A Worked Example: Substitutions in a Minibinder Against a DUF306 Domain

The target is a DUF306 domain-containing protein from Sphingomonadales, and the sequence shown may be only one domain of it.

Target sequence: MAQTAPTHELVGSDWRITSIDGEAPAAPDKARLSFESGRLSANLGCNAMSGPWRIEKTRLIAGPLMQTKMFCTGPVGEQEMAASALLVAGPAVERNGNRLTLRSSGHSAELERIEETGNGN

Starting binder sequence: GRRIELPARDRFGRPVTVDLPDAPDFDIIGWALERVHDPRAGADLYQAELLVRRKSDPRRFQHLTVTWPA

Co-folded model of the target and the binder:
Amino acid sequence: MAQTAPTHELVGSDWRITSIDGEAPAAPDKARLSFESGRLSANLGCNAMSGPWRIEKTRLIAGPLMQTKMFCTGPVGEQEMAASALLVAGPAVERNGNRLTLRSSGHSAELERIEETGNGN
Amino acid sequence: GRRIELPARDRFGRPVTVDLPDAPDFDIIGWALERVHDPRAGADLYQAELLVRRKSDPRRFQHLTVTWPA
Repeated sequence: MAQTAPTHELVGSDWRITSIDGEAPAAPDKARLSFESGRLSANLGCNAMSGPWRIEKTRLIAGPLMQTKMFCTGPVGEQEMAASALLVAGPAVERNGNRLTLRSSGHSAELERIEETGNGN
Repeated sequence: GRRIELPARDRFGRPVTVDLPDAPDFDIIGWALERVHDPRAGADLYQAELLVRRKSDPRRFQHLTVTWPA
């Protein structure tokens, strides 16, 4: 039984990407995925990505996915391609508390929730 | 946000549209469509590479990529 994370439960949440295709992000402090009403945003350290999204049963339906096109060398560029392919592939979504997993037939990502606080302490 | 219809069609012949929230109005100067194979997934993606110019800053050009499944 797939664990579901309906659209309304993800709206307003912000996630740090901890793994792409089994590898740590090349820029871990910049690797993020955020869900807003009707729009997701992602960044692996170079280009910003965004597009419409919704949850359909157990899958994330996203795209078309727009991104900027700055030159990115090394692992960040490869990870951006992997992330864009993952997001538009209708990946299965599994949420376990503050952990989120996205999985398609060819790609995967693991994420941890970022808590945003007004007092920071 | 602003929706823009690309000069491209999906596999069912429908126009591909993108939503550009918070973006200023763009003029699309040129575009190229590419179908890319993702060997890890065994599936194809379309990528449209757009050359755009912001109406508010017409001396600066920007490249954008739009990705969707084939």

Nothing here was measured in a laboratory: the structures are computed, and each effect is called from a structure prediction model's own rating of the interface.

The first variant carries R40→V + E49→F. In the starting design, the binder's R40, in a loop, forms a salt bridge with the target's D21, hydrogen-bonds to the backbone of G106 and lies against H107. The binder's E49, in a strand, pairs with the target's K69. Under R40→V + E49→F, predicted binding to the target is worse, so the starting design remains the current lead. V40 still touches G106 and H107 but not D21, and F49 touches K69 without a salt bridge. A likely reason is that uncharged side chains cannot replace the two lost charge pairs.

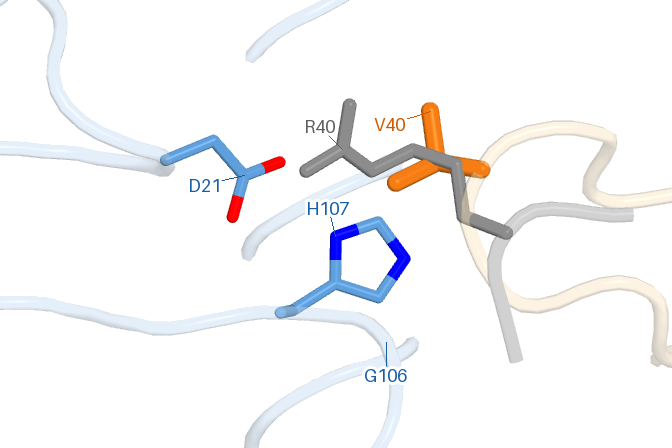
Close-up of R40→V near the target's D21, G106 and H107, with the old side chain in gray, the new one in orange and the target's residues in blue. These views use one predicted model apiece and draw its polar contacts as dashes; the text counts only contacts that most of the models share.

The next variant combines V16→Y + T17→A + L20→G. On the binder, V16 rests on the target's P64, T17 makes only slight contact with P64, and L20 covers M66. Judged against the current lead, this variant's predicted hold on the target is looser, and the lead stands. Y16 reaches G63 as well as P64, A17 grazes P52, and G20 has only a marginal contact with R39. The binder's F26 now meets M66. Glycine has no side chain with which to replace leucine's nonpolar contact, which may contribute to the loss.

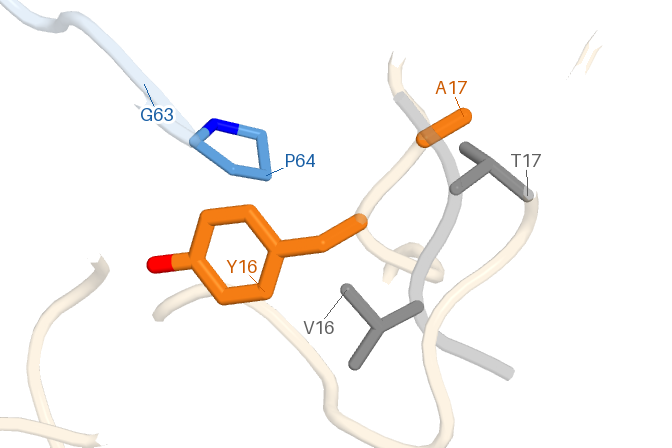
Close-up of V16→Y and T17→A beside the target's G63 and P64.

The third variant is D38→S + E49→W. The binder's D38, in a strand, hydrogen-bonds to the target's H107 and lies against it; E49 again starts from its salt bridge with K69. The variant is thought to leave this binder far less able to bind the target, and neither substitution is kept. The complex is not predicted with enough confidence to read new contacts. Both substitutions remove a negative charge, a plausible cause, but their separate effects cannot be told apart.

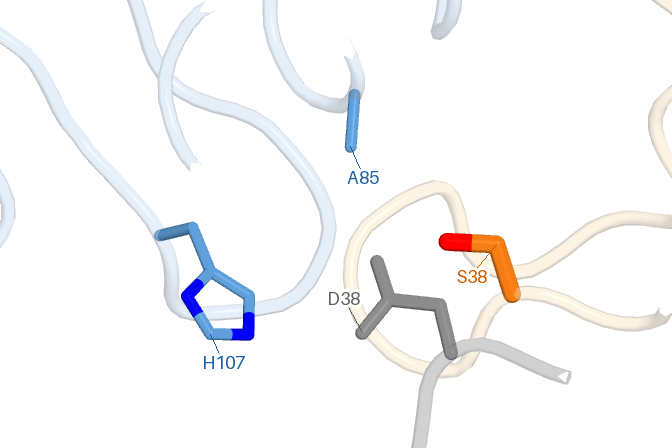
Close-up of D38→S, with the target's A85 and H107.

Now consider E49→F + L50→I + T65→E. E49 pairs with the target's K69, L50 has no lasting contact with the target, and T65, in the binder's last strand, shares a backbone-to-backbone hydrogen bond with Q67. In summary, for this combination and predicted binding to the target, the direction is downward; the lead is unchanged. E65 keeps the backbone bond, adds a hydrogen bond to Q67 and forms a salt bridge with K69, while F49 hardly meets K69 and I50 remains without a lasting contact. Elsewhere, the binder's D19 loses its backbone hydrogen bond to R39, and P21 loses its contact with R39. The new charge pair at position 65 evidently does not make up for the other changes.

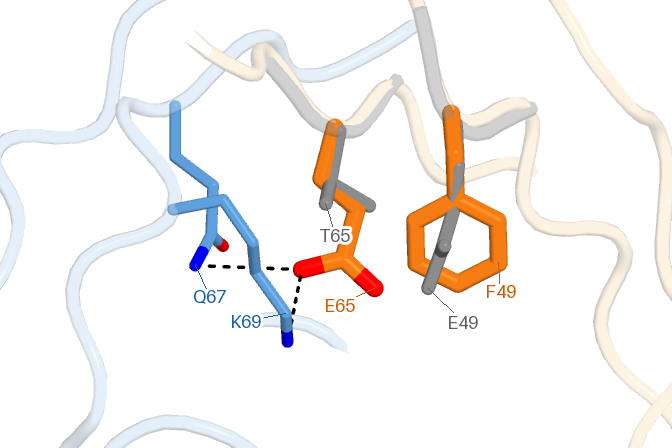
Close-up of T65→E and E49→F around the target's Q67 and K69.

The following variant pairs R40→N + L64→A. R40 has the contacts with D21, G106 and H107 already described, and the binder's L64, in the last strand, lies against the target's T68. Under R40→N + L64→A, predicted binding to the target is much worse, and the starting design is still the lead. N40 touches G106 and H107 but not D21; A64 touches M66 instead of T68. Asparagine is polar but uncharged, so it cannot restore the salt bridge, a likely part of the loss.

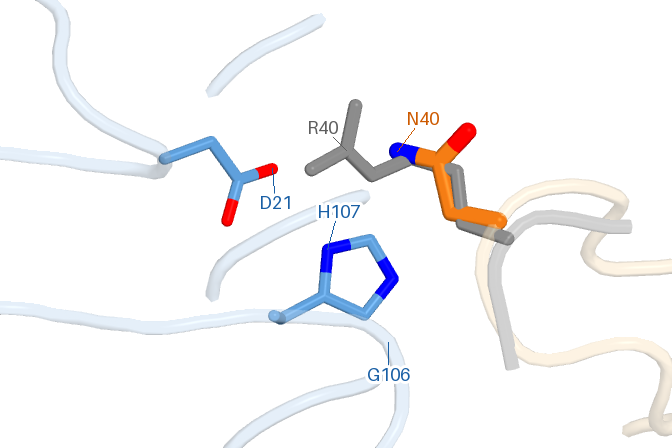
Close-up of R40→N, with the target's D21, G106 and H107.

Next comes T67→S + P69→E, at the end of the same strand. The binder's T67 shares a backbone-to-backbone hydrogen bond with the target's L65, and P69 rests on V88. Judged against the current lead, this variant's predicted hold is far looser, so both positions revert. The predicted complex is too uncertain to assign new contacts. Placing a charged glutamate where proline met the nonpolar V88 may be unfavorable, though T67→S could also contribute.

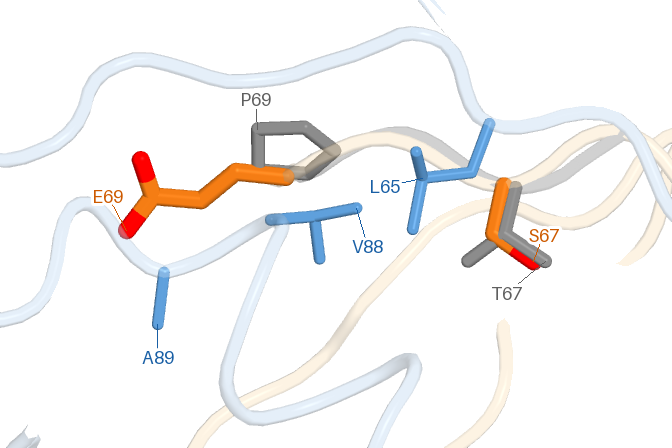
Close-up of T67→S and P69→E near the target's L65, V88 and A89.

The variant D19→E + E49→Y + Q62→E follows. The binder's D19 forms both a salt bridge and a backbone hydrogen bond with the target's R39, E49 pairs with K69, and Q62 only brushes T68. The variant is thought to leave this binder less able to bind the target, and the lead does not change. E19 keeps the salt bridge but loses the backbone hydrogen bond; Y49 touches K69 without a charge pair; E62 has no lasting contact. Tyrosine's lack of a negative charge beside K69 is one probable factor.

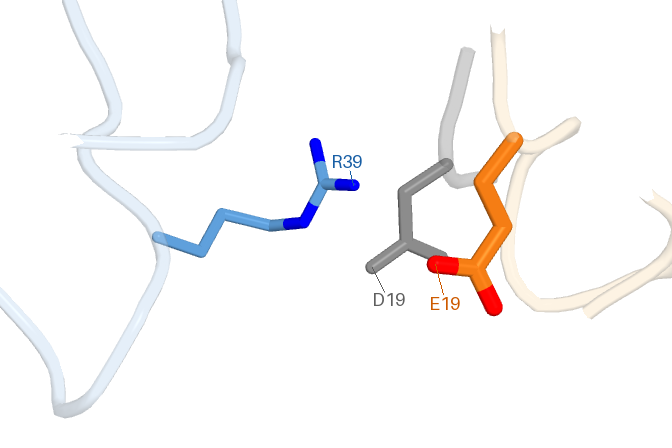
Close-up of D19→E beside the target's R39.

In P24→D + A43→T, the first residue sits in a binder loop and the second in a strand. Neither has a lasting contact with the target. In summary, for P24→D + A43→T and predicted binding to the target, the direction is upward, and both substitutions are carried forward in a new lead. D24 and T43 still make no lasting contact, and P21 no longer touches R39. The contacts do not explain the gain.

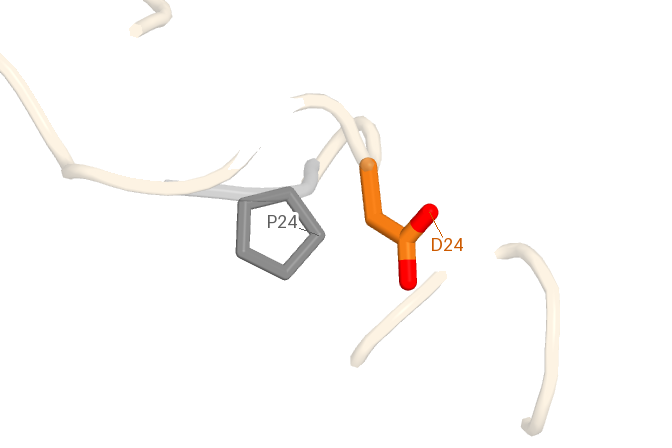
Close-up of P24→D, with no target residue close enough to be drawn.

On that lead, the next variant adds L20→K + H63→L + T65→S. L20 lies against the target's M66, H63 against K69, and T65 has its backbone pairing with Q67. Under L20→K + H63→L + T65→S, predicted binding to the target is better, and all three substitutions join the lead. K20 has no lasting contact. L63 still covers K69 and gains a backbone-to-backbone hydrogen bond with it; S65 keeps its pairing with Q67 and also touches K69. The added backbone bond at position 63 is a likely contributor, although no variant isolates it.

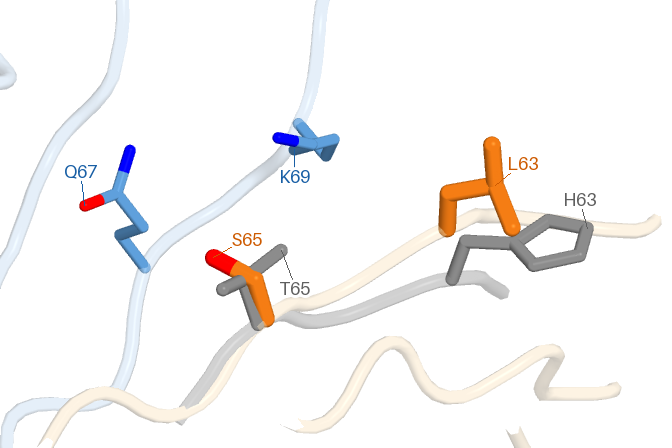
Close-up of T65→S and H63→L near the target's Q67 and K69.

The next variant is D38→V + R40→H + L64→N. In the current lead, D38 hydrogen-bonds to the target's H107, R40 holds D21 and G106, and L64 rests on T68. Judged against this lead, the variant's predicted hold on the target is far looser, and none of the three is kept. V38 meets M81 rather than H107; H40 makes a backbone hydrogen bond to H107; N64 touches M66 and Q67. F26 gains contact with M66. The loss of polar and charged partnerships at positions 38 and 40 probably outweighs the new contacts.

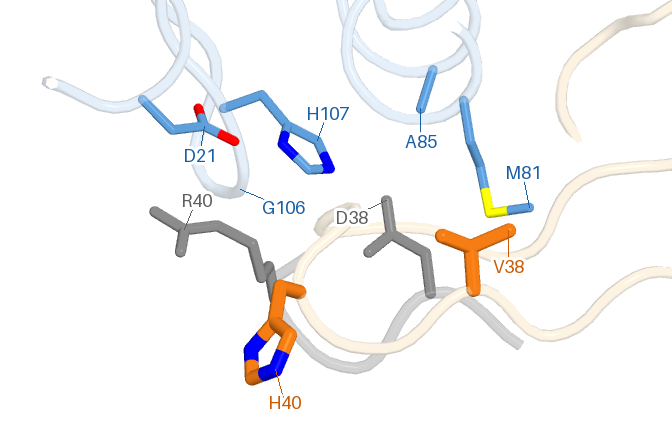
Close-up of R40→H and D38→V, with the target's D21, M81, A85, G106 and H107.

R40→F + T67→I comes next. R40 still pairs with the target's D21, and T67 still shares its backbone hydrogen bond with L65. The variant is thought to leave this binder less able to bind the target, so the lead is retained. F40 touches only H107. I67 preserves the backbone bond, but D19's salt bridge with R39 disappears. The aromatic ring at position 40 offers D21 no positive charge, a probable handicap.

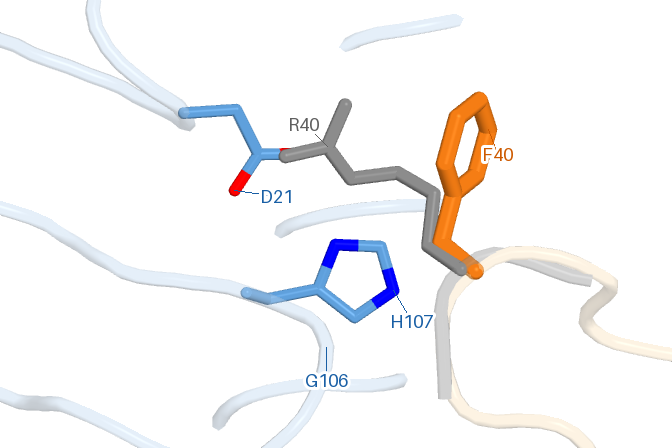
Close-up of R40→F around the target's D21, G106 and H107.

The variant I28→V + S65→L changes two strand residues. I28 has no lasting contact with the target, while S65 pairs with Q67 through the backbone and touches K69. In summary, for I28→V + S65→L and predicted binding to the target, the direction is upward, and both enter the lead. V28 still makes no lasting contact. L65 keeps the backbone bond and now lies against Q67. The binder's V18 gains contact with P64, while D19's salt bridge with R39 is lost. The larger nonpolar surface of leucine may help, but the contribution of I28→V is unknown.

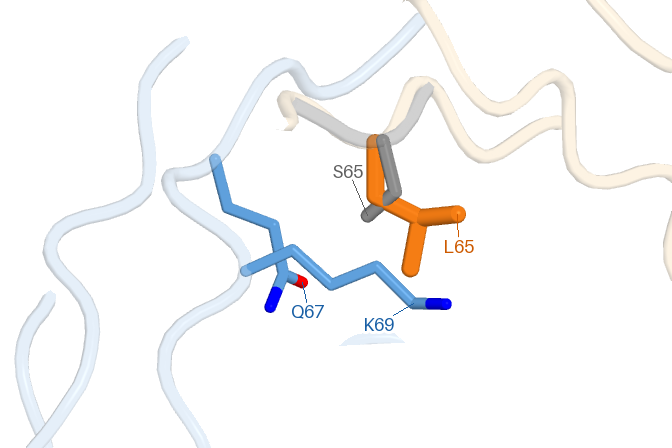
Close-up of S65→L near the target's Q67 and K69.

The variant R40→A + L64→R returns to two familiar positions. R40 has its usual contacts with D21, G106 and H107, and L64 now covers both M66 and T68 of the target. Under R40→A + L64→R, predicted binding to the target is essentially unaffected, and the lead is kept as it was. A40 touches only G106, R64 keeps contact with M66 and T68, and F26 gains M66. Arginine at position 64 may offset the loss at position 40, but the pair cannot be separated.

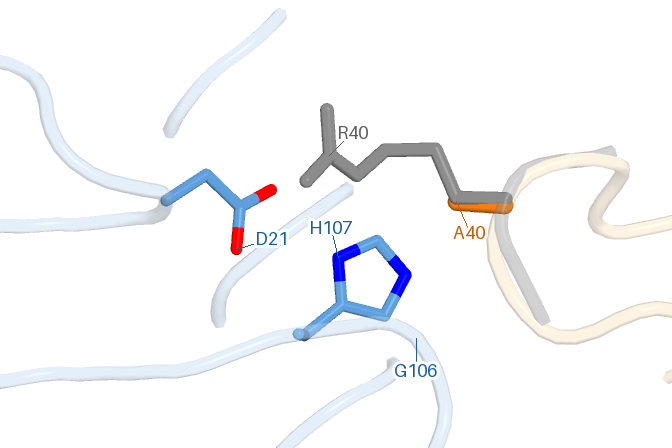
Close-up of R40→A, with the target's D21, G106 and H107.

Next is P21→R + L63→R + T67→Y. In the current lead, P21 rests on the target's M66, L63 pairs through its backbone with K69 and covers it, and T67 pairs through its backbone with L65. Judged against the lead, this variant's predicted hold is far looser, and all three substitutions are dropped. R21 has only marginal contacts with R39, A48 and S50; R63 touches K69 but loses the backbone bond; Y67 keeps its bond and reaches M81 and S84. V18 loses P64 and M66, and L65 loses its side-chain contact with Q67. New positive charges near the target's R39 and K69 are probably repelled.

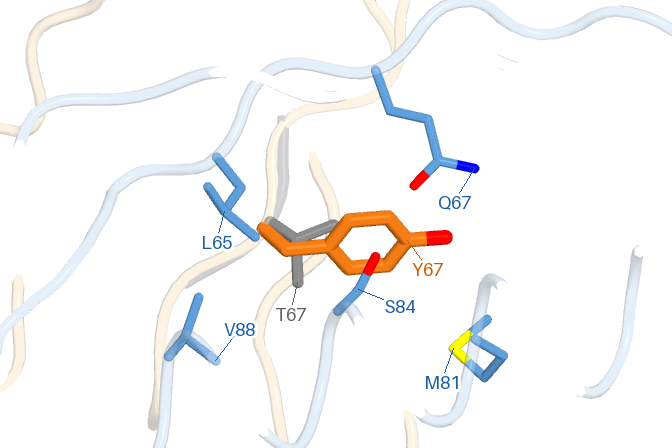
Close-up of T67→Y near the target's L65, Q67, M81, S84 and V88.

The variant A41→R + L65→Q modifies a loop and the last strand. A41 only grazes the target's S105 and G106, while L65 pairs with Q67 through its backbone and lies against it. The variant is thought to leave this binder far less able to bind the target, so A41 and L65 stay in the lead. R41 makes fuller contact with S105 and G106. Q65 keeps both contacts with Q67 and adds a hydrogen bond to K69, but L63 no longer covers K69. That loss may matter, yet the contacts do not account for so large a drop.

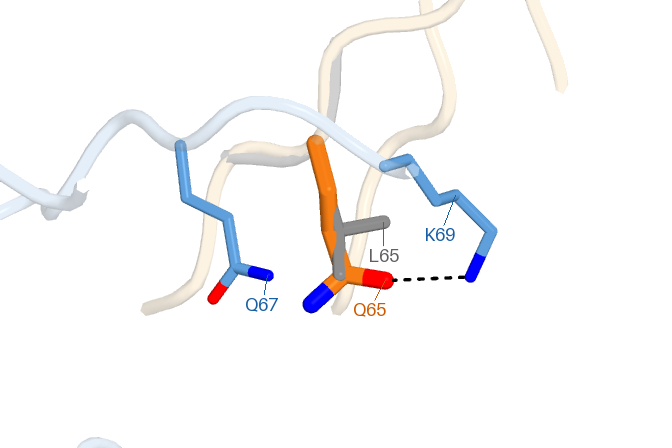
Close-up of L65→Q beside the target's Q67 and K69.

Finally, V18→Y + R40→E is tried on the same lead. The binder's V18, in a strand, touches the target's P64 and M66; R40 pairs with D21. In summary, for V18→Y + R40→E and predicted binding to the target, the direction is sharply downward, and neither is adopted. Y18 keeps M66 but loses P64. E40 touches G106 and H107 but not D21. F26 gains M66 as P21 loses it. Glutamate brings a negative charge toward the negative D21, a likely source of repulsion.

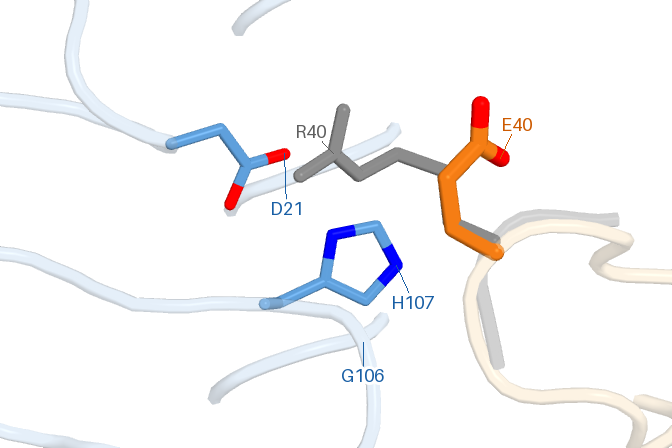
Close-up of R40→E, with the target's D21, G106 and H107.

The overall best design is therefore the lead carrying L20→K, P24→D, I28→V, A43→T, H63→L and T65→L. It is predicted to bind far better than the starting design.

Final binder sequence: GRRIELPARDRFGRPVTVDKPDADDFDVIGWALERVHDPRAGTDLYQAELLVRRKSDPRRFQLLLVTWPA

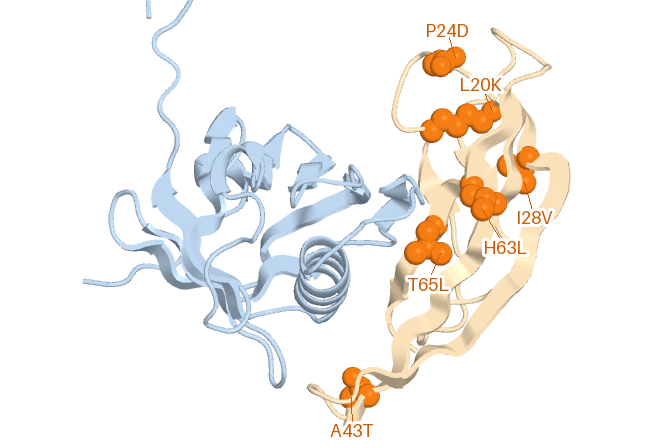
The whole final complex, with the target in pale blue, the binder in pale orange and the side chains that differ from the start as orange spheres.

What this target wants, as far as the predictions show, is a binder strand that pairs with its residues 65 to 69, flanked by well-placed charges. In that strand, the backbones at 63, 65 and 67 supply hydrogen bonds. The predictions favor leucine at 63 and 65, whereas arginine at 63 and glutamate or glutamine at 65 appear only in weaker variants. Threonine at 67 and proline at 69 are best left alone.

At position 40, the predictions favor a positive side chain facing D21. No replacement improves on arginine, and only alanine, accompanied by L64→R, holds level. Negative side chains suit position 38, near H107, and position 49, near K69; every aromatic residue tried at 49 belongs to a weaker variant. Small nonpolar residues at 16, 18 and 21 suit the surface around P64 and M66.

Avoid removing these charges, or placing new positive ones beside R39 and K69. Because every variant combines substitutions, these lessons describe tendencies rather than isolated effects. The gains that include positions 24, 28 and 43, which have no lasting contact with the target, are a reminder that contacts alone do not explain everything.